Reading a nanobody interface against a GNAT acetyltransferase

The target is a GNAT family N-acetyltransferase from Paenibacillaceae, possibly one domain of a larger protein.

Target sequence: MNVTDLVRHARLVQVTRETLPEVHAMWLEAADWMKSQGINQWIASQLTLEAVDYCYSIGYMFIAKSDGESIGTFFLVKAEPDLWGDEGNQADCAYLHRLVVKRAYAGLGLGYRLLDLAAERLREQNLQVFRLDCMADSPKLNELYRKAGFTFRRRVDGDGWSANLYEKPLN

Starting nanobody: QVQLQESGGGLVQPGGSLRLSCAASGFTGPIHEMRWYRQAPGEEREFVAFIRSATGETNYADSVKGRFTISRDNGKNTLYLQMNSLKPEDTAVYFCVAFVNKGSLSWGQGTQVTVSS

In silico complex, binder last:
Amino acid sequence: MNVTDLVRHARLVQVTRETLPEVHAMWLEAADWMKSQGINQWIASQLTLEAVDYCYSIGYMFIAKSDGESIGTFFLVKAEPDLWGDEGNQADCAYLHRLVVKRAYAGLGLGYRLLDLAAERLREQNLQVFRLDCMADSPKLNELYRKAGFTFRRRVDGDGWSANLYEKPLN
Amino acid sequence: QVQLQESGGGLVQPGGSLRLSCAASGFTGPIHEMRWYRQAPGEEREFVAFIRSATGETNYADSVKGRFTISRDNGKNTLYLQMNSLKPEDTAVYFCVAFVNKGSLSWGQGTQVTVSS
Repeated sequence: MNVTDLVRHARLVQVTRETLPEVHAMWLEAADWMKSQGINQWIASQLTLEAVDYCYSIGYMFIAKSDGESIGTFFLVKAEPDLWGDEGNQADCAYLHRLVVKRAYAGLGLGYRLLDLAAERLREQNLQVFRLDCMADSPKLNELYRKAGFTFRRRVDGDGWSANLYEKPLN
Repeated sequence: QVQLQESGGGLVQPGGSLRLSCAASGFTGPIHEMRWYRQAPGEEREFVAFIRSATGETNYADSVKGRFTISRDNGKNTLYLQMNSLKPEDTAVYFCVAFVNKGSLSWGQGTQVTVSS
């Protein structure tokens, strides 16, 4: 199957408790790849199946598939006050976390495709605003979100970390 | 990486009190929730309490409701567990746990609490 068909055929499958180990494996692959590149953002020993299960209990997890092959995953929540403060409790917003494209499928524009699929899912739920964040000093992720039509809102700094907050209207 | 260090454990008589502390450092993102768990010899780990960072919402296992209070000092990133009216069945190693950056879950090394006459 060619690259164009791989991207076009991508669809979301909602995660169940039975498929949590598959999400966990994708998180570990991403963490291992980042470590191999000198990026110390994701620490594999802290990305446990318990952590995946907790995220599953508070939000909506998806696996992206193309022609039977799992190609990536992401996680959505409807509140994010720890980063967005009071704005993070607005009822018409959703927040994307843990966007992963498997290394075998990297560099094919699937990051943009997964963001589009997420947006479509959120529109089906009548949500109005799509939000996410990334490390302030991650040029590739910041560029990805800007090219995907997200608008920078502000930077948030914590003790030893930073995040750029982005949003996109769904209408 | 997140590091969690518990302290304040020890030997106490039934009916007594202890206050556990957990110092957290090395964050990779926002702390969403912190928890206490405990484990008695030969038993599985047991949930004790949680506190959510943004709302301050707390929840307790039925076995400790009314006797234990979880709290947090946001300025120092320290989690506390005030344990009152201690019983022999509260004897366990107590663990601090942090949920950070939507998918990182870290455990402390634990502190021993022994309730015995």

Residues are numbered sequentially along each chain, not by an antibody convention. All structures and effects on binding described here come from computation, not from laboratory measurement.

The starting binder sits mainly on CDR1 and CDR3. In CDR1, Pro30 rests against the target's Asp82, Leu83 and Trp161, His32 hydrogen-bonds to Asp82, and Glu33 and Arg35 meet the target's helical Tyr54. In CDR3, Lys102 lies along the target's Ile58, Phe75, Val77 and His97 and forms a salt bridge with Glu80, while Leu105 and Ser106 hydrogen-bond to the target's Gln46. Each candidate is compared with the working design, the best so far.

1. Predicted binding deteriorates after G103N. The binder's Gly103, in CDR3, only grazes its surroundings, whereas asparagine presses against the target's Trp27, Leu47 and Arg98. Elsewhere, contacts with the target's Asp82 rearrange and the binder's Lys102 leaves Ile58. The added side chain may displace the loop, and glycine stays.

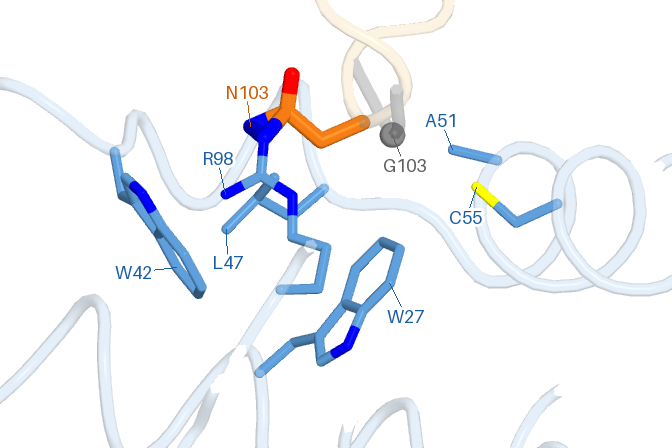
G103N near the target's Trp27, Leu47 and Arg98, with the old side chain gray, the new one orange and target residues blue. Dashes in these pictures mark polar contacts in a single prediction; the text follows the consensus of the predictions, so the two can differ.

2. Carrying N101D, the binder probably binds no differently from the working design. This CDR3 residue keeps its backbone hydrogen bond to the target's Arg98, and aspartate adds a salt bridge to it. The cost of stripping water from the charges may cancel that gain, so asparagine stays.

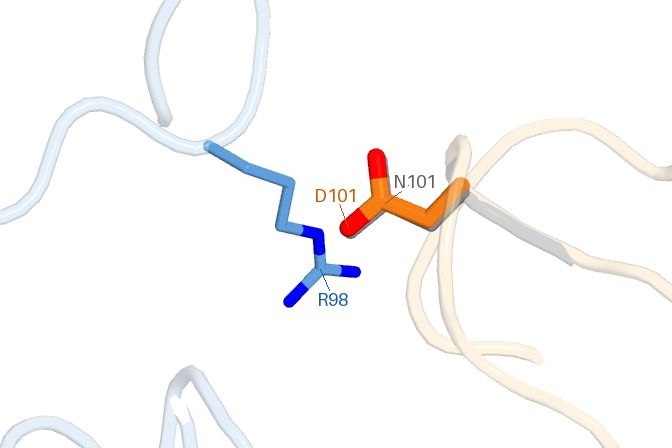
N101D beside the target's Arg98.

3. After S106R, the binder is expected to lose affinity. Serine in CDR3 hydrogen-bonds to the target's Gln46, which arginine hardly reaches. The binder's Glu33 also loses its hydrogen bond to Tyr54, and its Phe99 leaves Cys55, suggesting a disturbance beyond the substituted position.

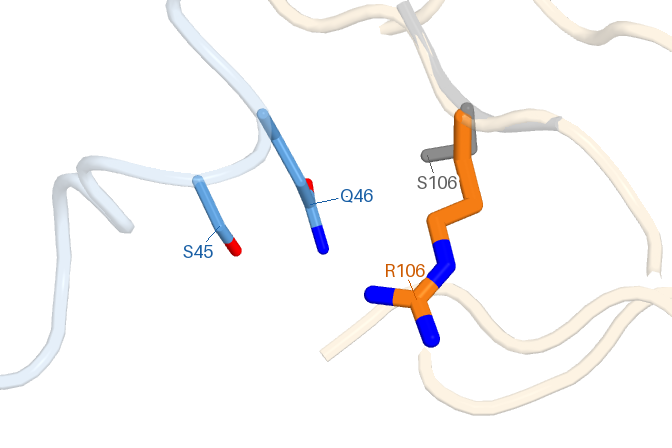
S106R with the target's Ser45 and Gln46.

4. The K102Y+G103Y variant will presumably bind far more weakly. The binder's Tyr102 keeps much of the lysine's packing, but trades the salt bridge with the target's Glu80 for a hydrogen bond and drops the backbone bond to Arg98. Tyr103 reaches the target's Trp27, Trp42, Leu47 and Arg98. Lost charge and crowding are both plausible causes, and this pair cannot separate them.

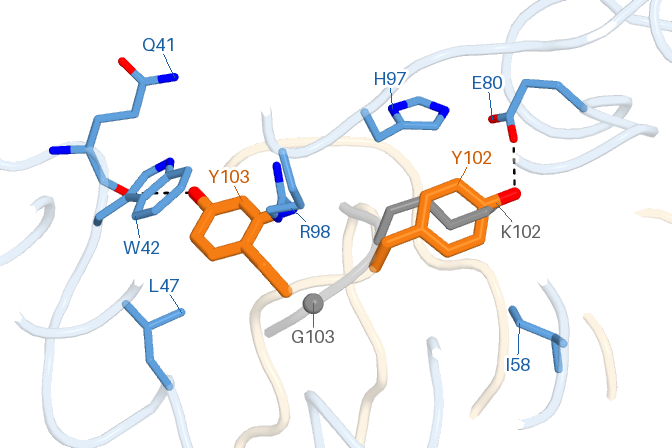
K102Y+G103Y among the target's Trp42, Leu47, Glu80, His97 and Arg98.

5. Were the binder to take on R35F, the predicted result would be improved binding. Both side chains at this CDR1 position lie against the target's Tyr54, but phenylalanine offers an uncharged ring, which likely suits an aromatic neighbor better. The binder's Phe99 also replaces Lys102 against the target's Ile58. R35F enters the working design.

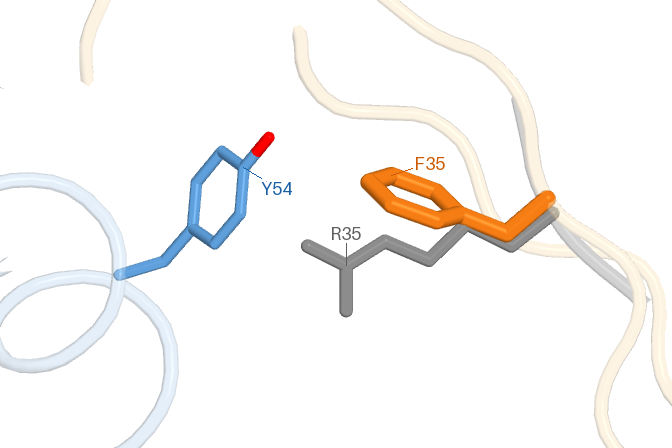
R35F next to the target's Tyr54.

6. Modelled binding deteriorates sharply after I31Y. Isoleucine in CDR1 just brushes the target's Asp82, while tyrosine contacts Glu80, Asp82, Leu83 and His97 and hydrogen-bonds to Asp133. These added contacts do not explain the loss, although burying acidic groups beneath a ring could be costly.

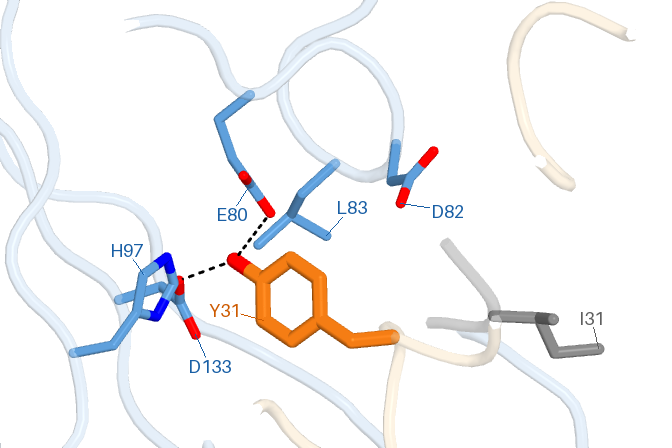
I31Y among the target's Glu80, Asp82, Leu83, His97 and Asp133.

7. With G29Q, the binder is probably weaker than the working design. The backbone of Gly29, in CDR1, hydrogen-bonds to the target's Trp161. Glutamine gives up that bond and reaches the target's Gln41 backbone and Met135 instead. The binder's Lys102 also slips off Phe75 and Val77, so a side chain here seems to shift the fit.

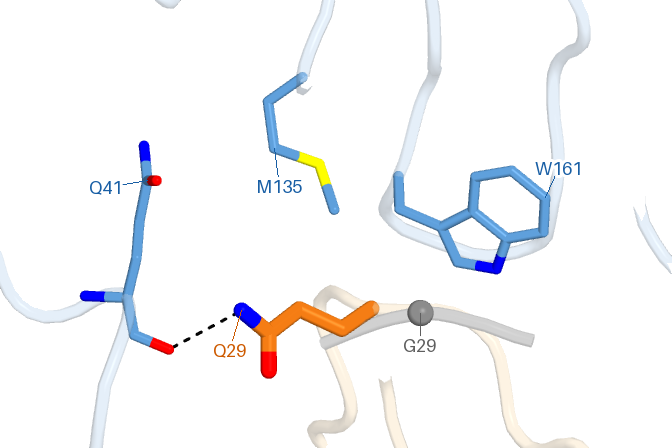
G29Q with the target's Gln41, Met135 and Trp161.

8. After T28N, predicted affinity is level with that of the working design. Threonine in CDR1 packs against the target's Gln41 and hydrogen-bonds with it, while asparagine retains only the bond to its backbone. The binder's Lys102 regains the target's Ile58. The lost contacts appear dispensable, but without a gain threonine stays.

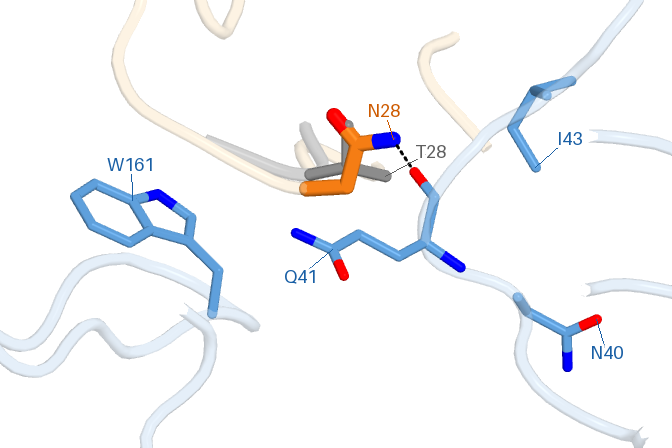
T28N near the target's Asn40, Gln41 and Ile43.

9. The H32T+G103P variant is expected to bind much more weakly. In CDR1, Thr32 still touches the target's Asp82 but lacks histidine's hydrogen bond. In CDR3, Pro103 packs against the target's Trp27, Cys55, Phe75, His97 and Arg98, and takes over the backbone bond to Arg98 from the binder's Asn101. Either the missing Asp82 bond or a stiffened loop could be responsible.

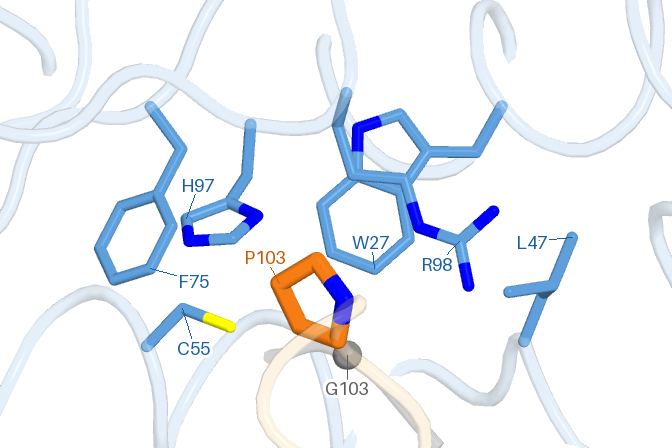
G103P among the target's Trp27, Cys55, Phe75, His97 and Arg98.

10. Adopting E33D is predicted to improve binding. Like glutamate, aspartate in CDR1 packs against the target's Tyr54 and hydrogen-bonds to it. The binder's Lys102 regains Ile58, while its Ala54 loses a backbone bond to Asp82. The contacts give no clear reason, though a shorter acid may make the same bond with less loss of freedom. E33D is carried forward.

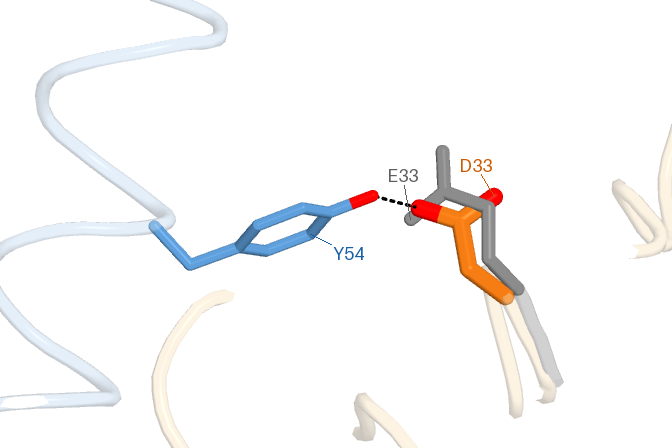
E33D beside the target's Tyr54.

11. Computed binding deteriorates steeply after D33I. Isoleucine cannot reproduce aspartate's side-chain hydrogen bond to the target's Tyr54, and no reliable bound arrangement emerges, so its contacts cannot be read. Together with the previous candidate, this suggests that the position needs a hydrogen-bonding group.

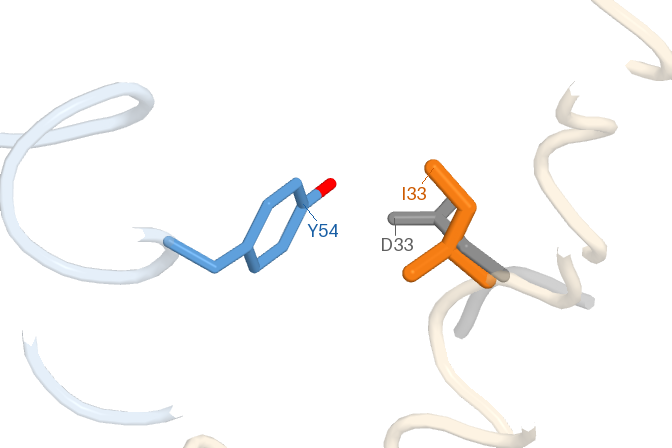
D33I with the target's Tyr54.

12. Carrying L105V, the binder is probably weaker. This CDR3 residue keeps its backbone pairing with the target's Gln46 and its contact with Ala51, but valine no longer reaches Glu50. The binder's Ser104 also loses a hydrogen bond to Gln46. Leucine's extra length appears useful against this helix.

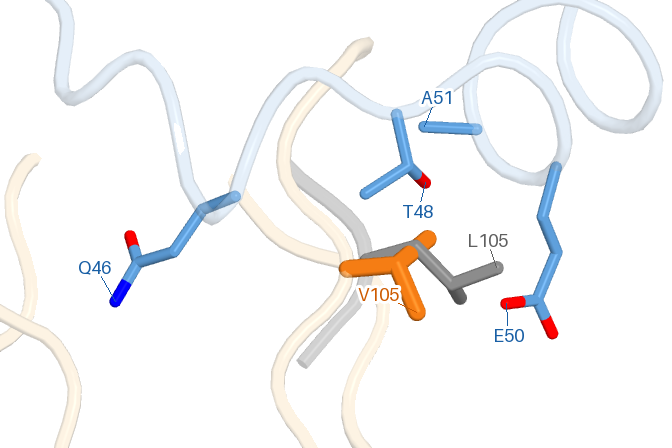
L105V near the target's Gln46, Glu50 and Ala51.

13. After G29L, the binder is expected to lose a great deal of affinity. The backbone bond to the target's Trp161 disappears, and leucine only skims Gln41, Met135 and Trp161. The binder's neighboring Pro30 also leaves Asp82. Polar and nonpolar replacements both break the Trp161 bond, which suggests a need for glycine's small size or backbone freedom.

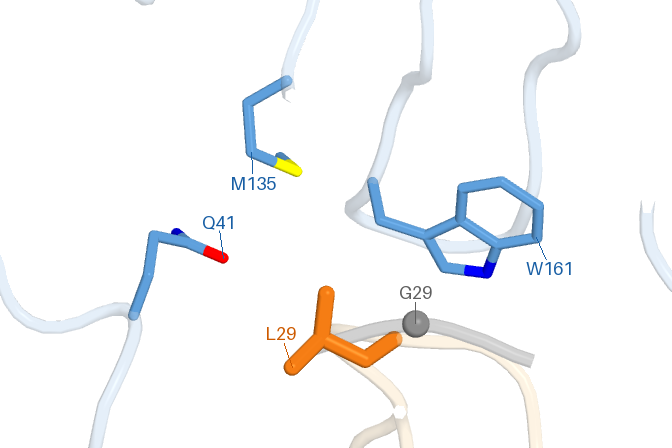
G29L with the target's Gln41, Met135 and Trp161.

14. The S106L variant will presumably bind on par with the working design. Leucine exchanges serine's hydrogen bond to the target's Gln46 for packing against it, while the binder's Gln1 and Val2 lose their contacts with Ile43 and Gln46. Packing seems able to compensate here, whereas arginine offers almost no contact. Serine stays.

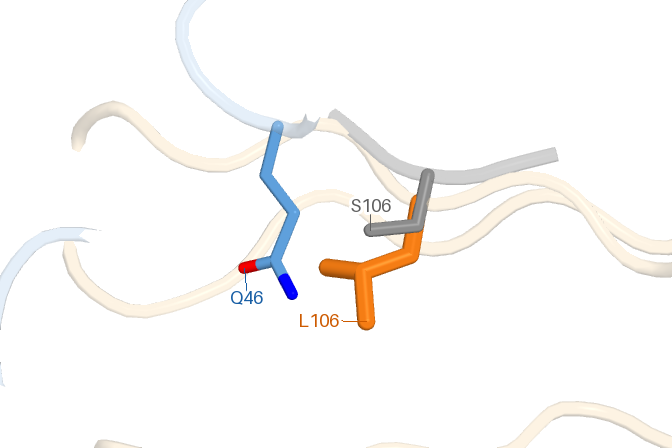
S106L beside the target's Gln46.

15. Were the binder to take on R52K, a loss of binding would be expected. Arginine in CDR2 lightly touches the target's Tyr54, and lysine makes no consistent contact. At the target's Asp82, the binder's Ala54 regains its backbone bond while Pro30 loses its packing. These small changes leave the result largely unexplained.

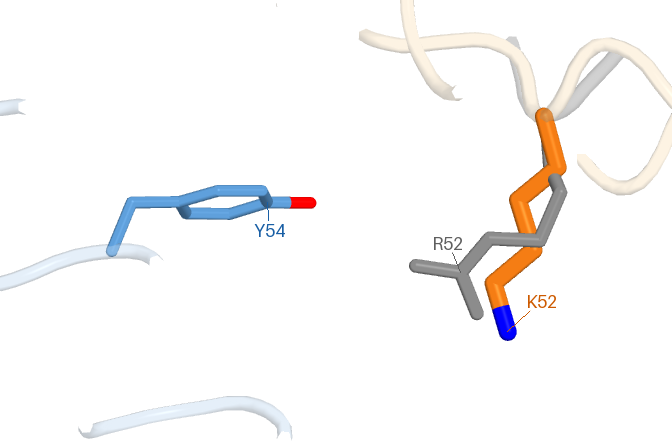
R52K near the target's Tyr54.

16. Predicted binding improves after F27L+S104I. In CDR1, Leu27 remains as loosely placed against the target's Asp159, Gly160 and Trp161 as phenylalanine. In CDR3, Ile104 packs against the target's Gln46 in place of serine's hydrogen bond, and the binder's Leu105 and Ser106 lose their bonds to Gln46 too. Nonpolar packing may compensate, but neither substitution can be credited alone. Both join the working design.

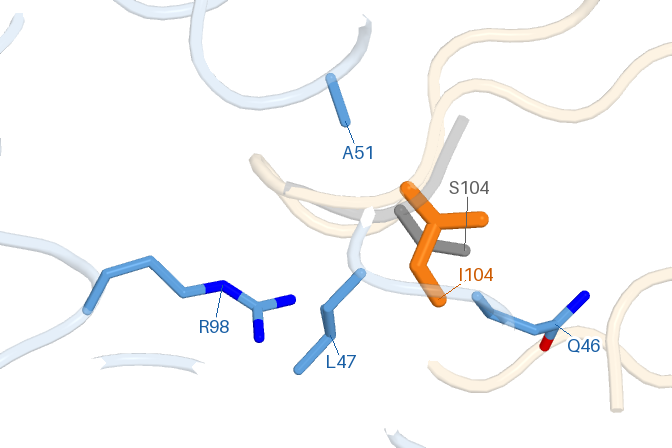
S104I near the target's Gln46, Leu47, Ala51 and Arg98.

17. Carrying I104P, the binder is probably far weaker. Proline packs against the target's Leu47 instead of Gln46. The binder's Leu105 and Ser106 recover their bonds to Gln46, yet its His32 loses the hydrogen bond to Asp82. Proline's backbone constraint may reposition the binder at a cost the recovered bonds cannot repay, and isoleucine stays.

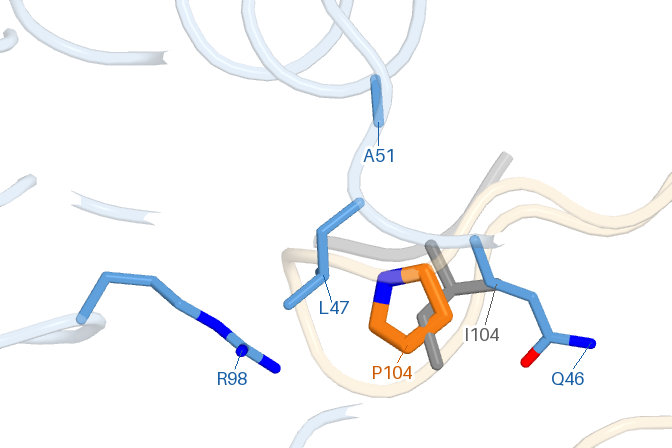
I104P near the target's Gln46, Leu47, Ala51 and Arg98.

The best design overall is candidate 16, which carries F27L+E33D+R35F+S104I. It is predicted to bind far better than the starting design, and its interface is modelled with confidence.

Final sequence: QVQLQESGGGLVQPGGSLRLSCAASGLTGPIHDMFWYRQAPGEEREFVAFIRSATGETNYADSVKGRFTISRDNGKNTLYLQMNSLKPEDTAVYFCVAFVNKGILSWGQGTQVTVSS

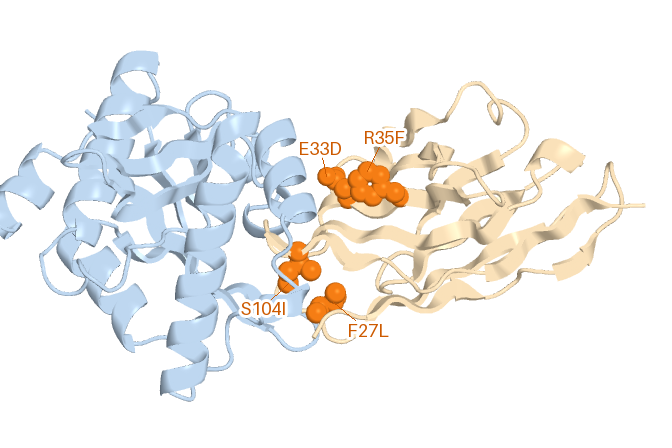
The final complex, with the target pale blue, the binder pale orange and side chains that differ from the start as orange spheres.

Against this target, the predictions favor surrounding its Tyr54 with a short acid at binder position 33 and an uncharged aromatic ring at 35, alongside Phe99. Near the target's Gln46, Glu50 and Ala51, they favor leucine at 105 and isoleucine at 104, the latter supported only together with Leu27. The binder's Lys102 pairs with the target's Glu80, and its Pro30 and His32 hold Asp82. These contacts seem worth preserving, although none of the three residues is changed in isolation.

The predictions also favor retaining the binder's Gly29, Gly103, Ile31 and Arg52, while positions 28, 101 and 106 tolerate some change without gain. They argue against added side chains at those glycines, tyrosine at 31, isoleucine at 33, proline at 104, valine at 105 and arginine at 106. Throughout, additional contacts are an unreliable guide to predicted affinity, and the favored substitutions mostly refine contacts the binder already makes.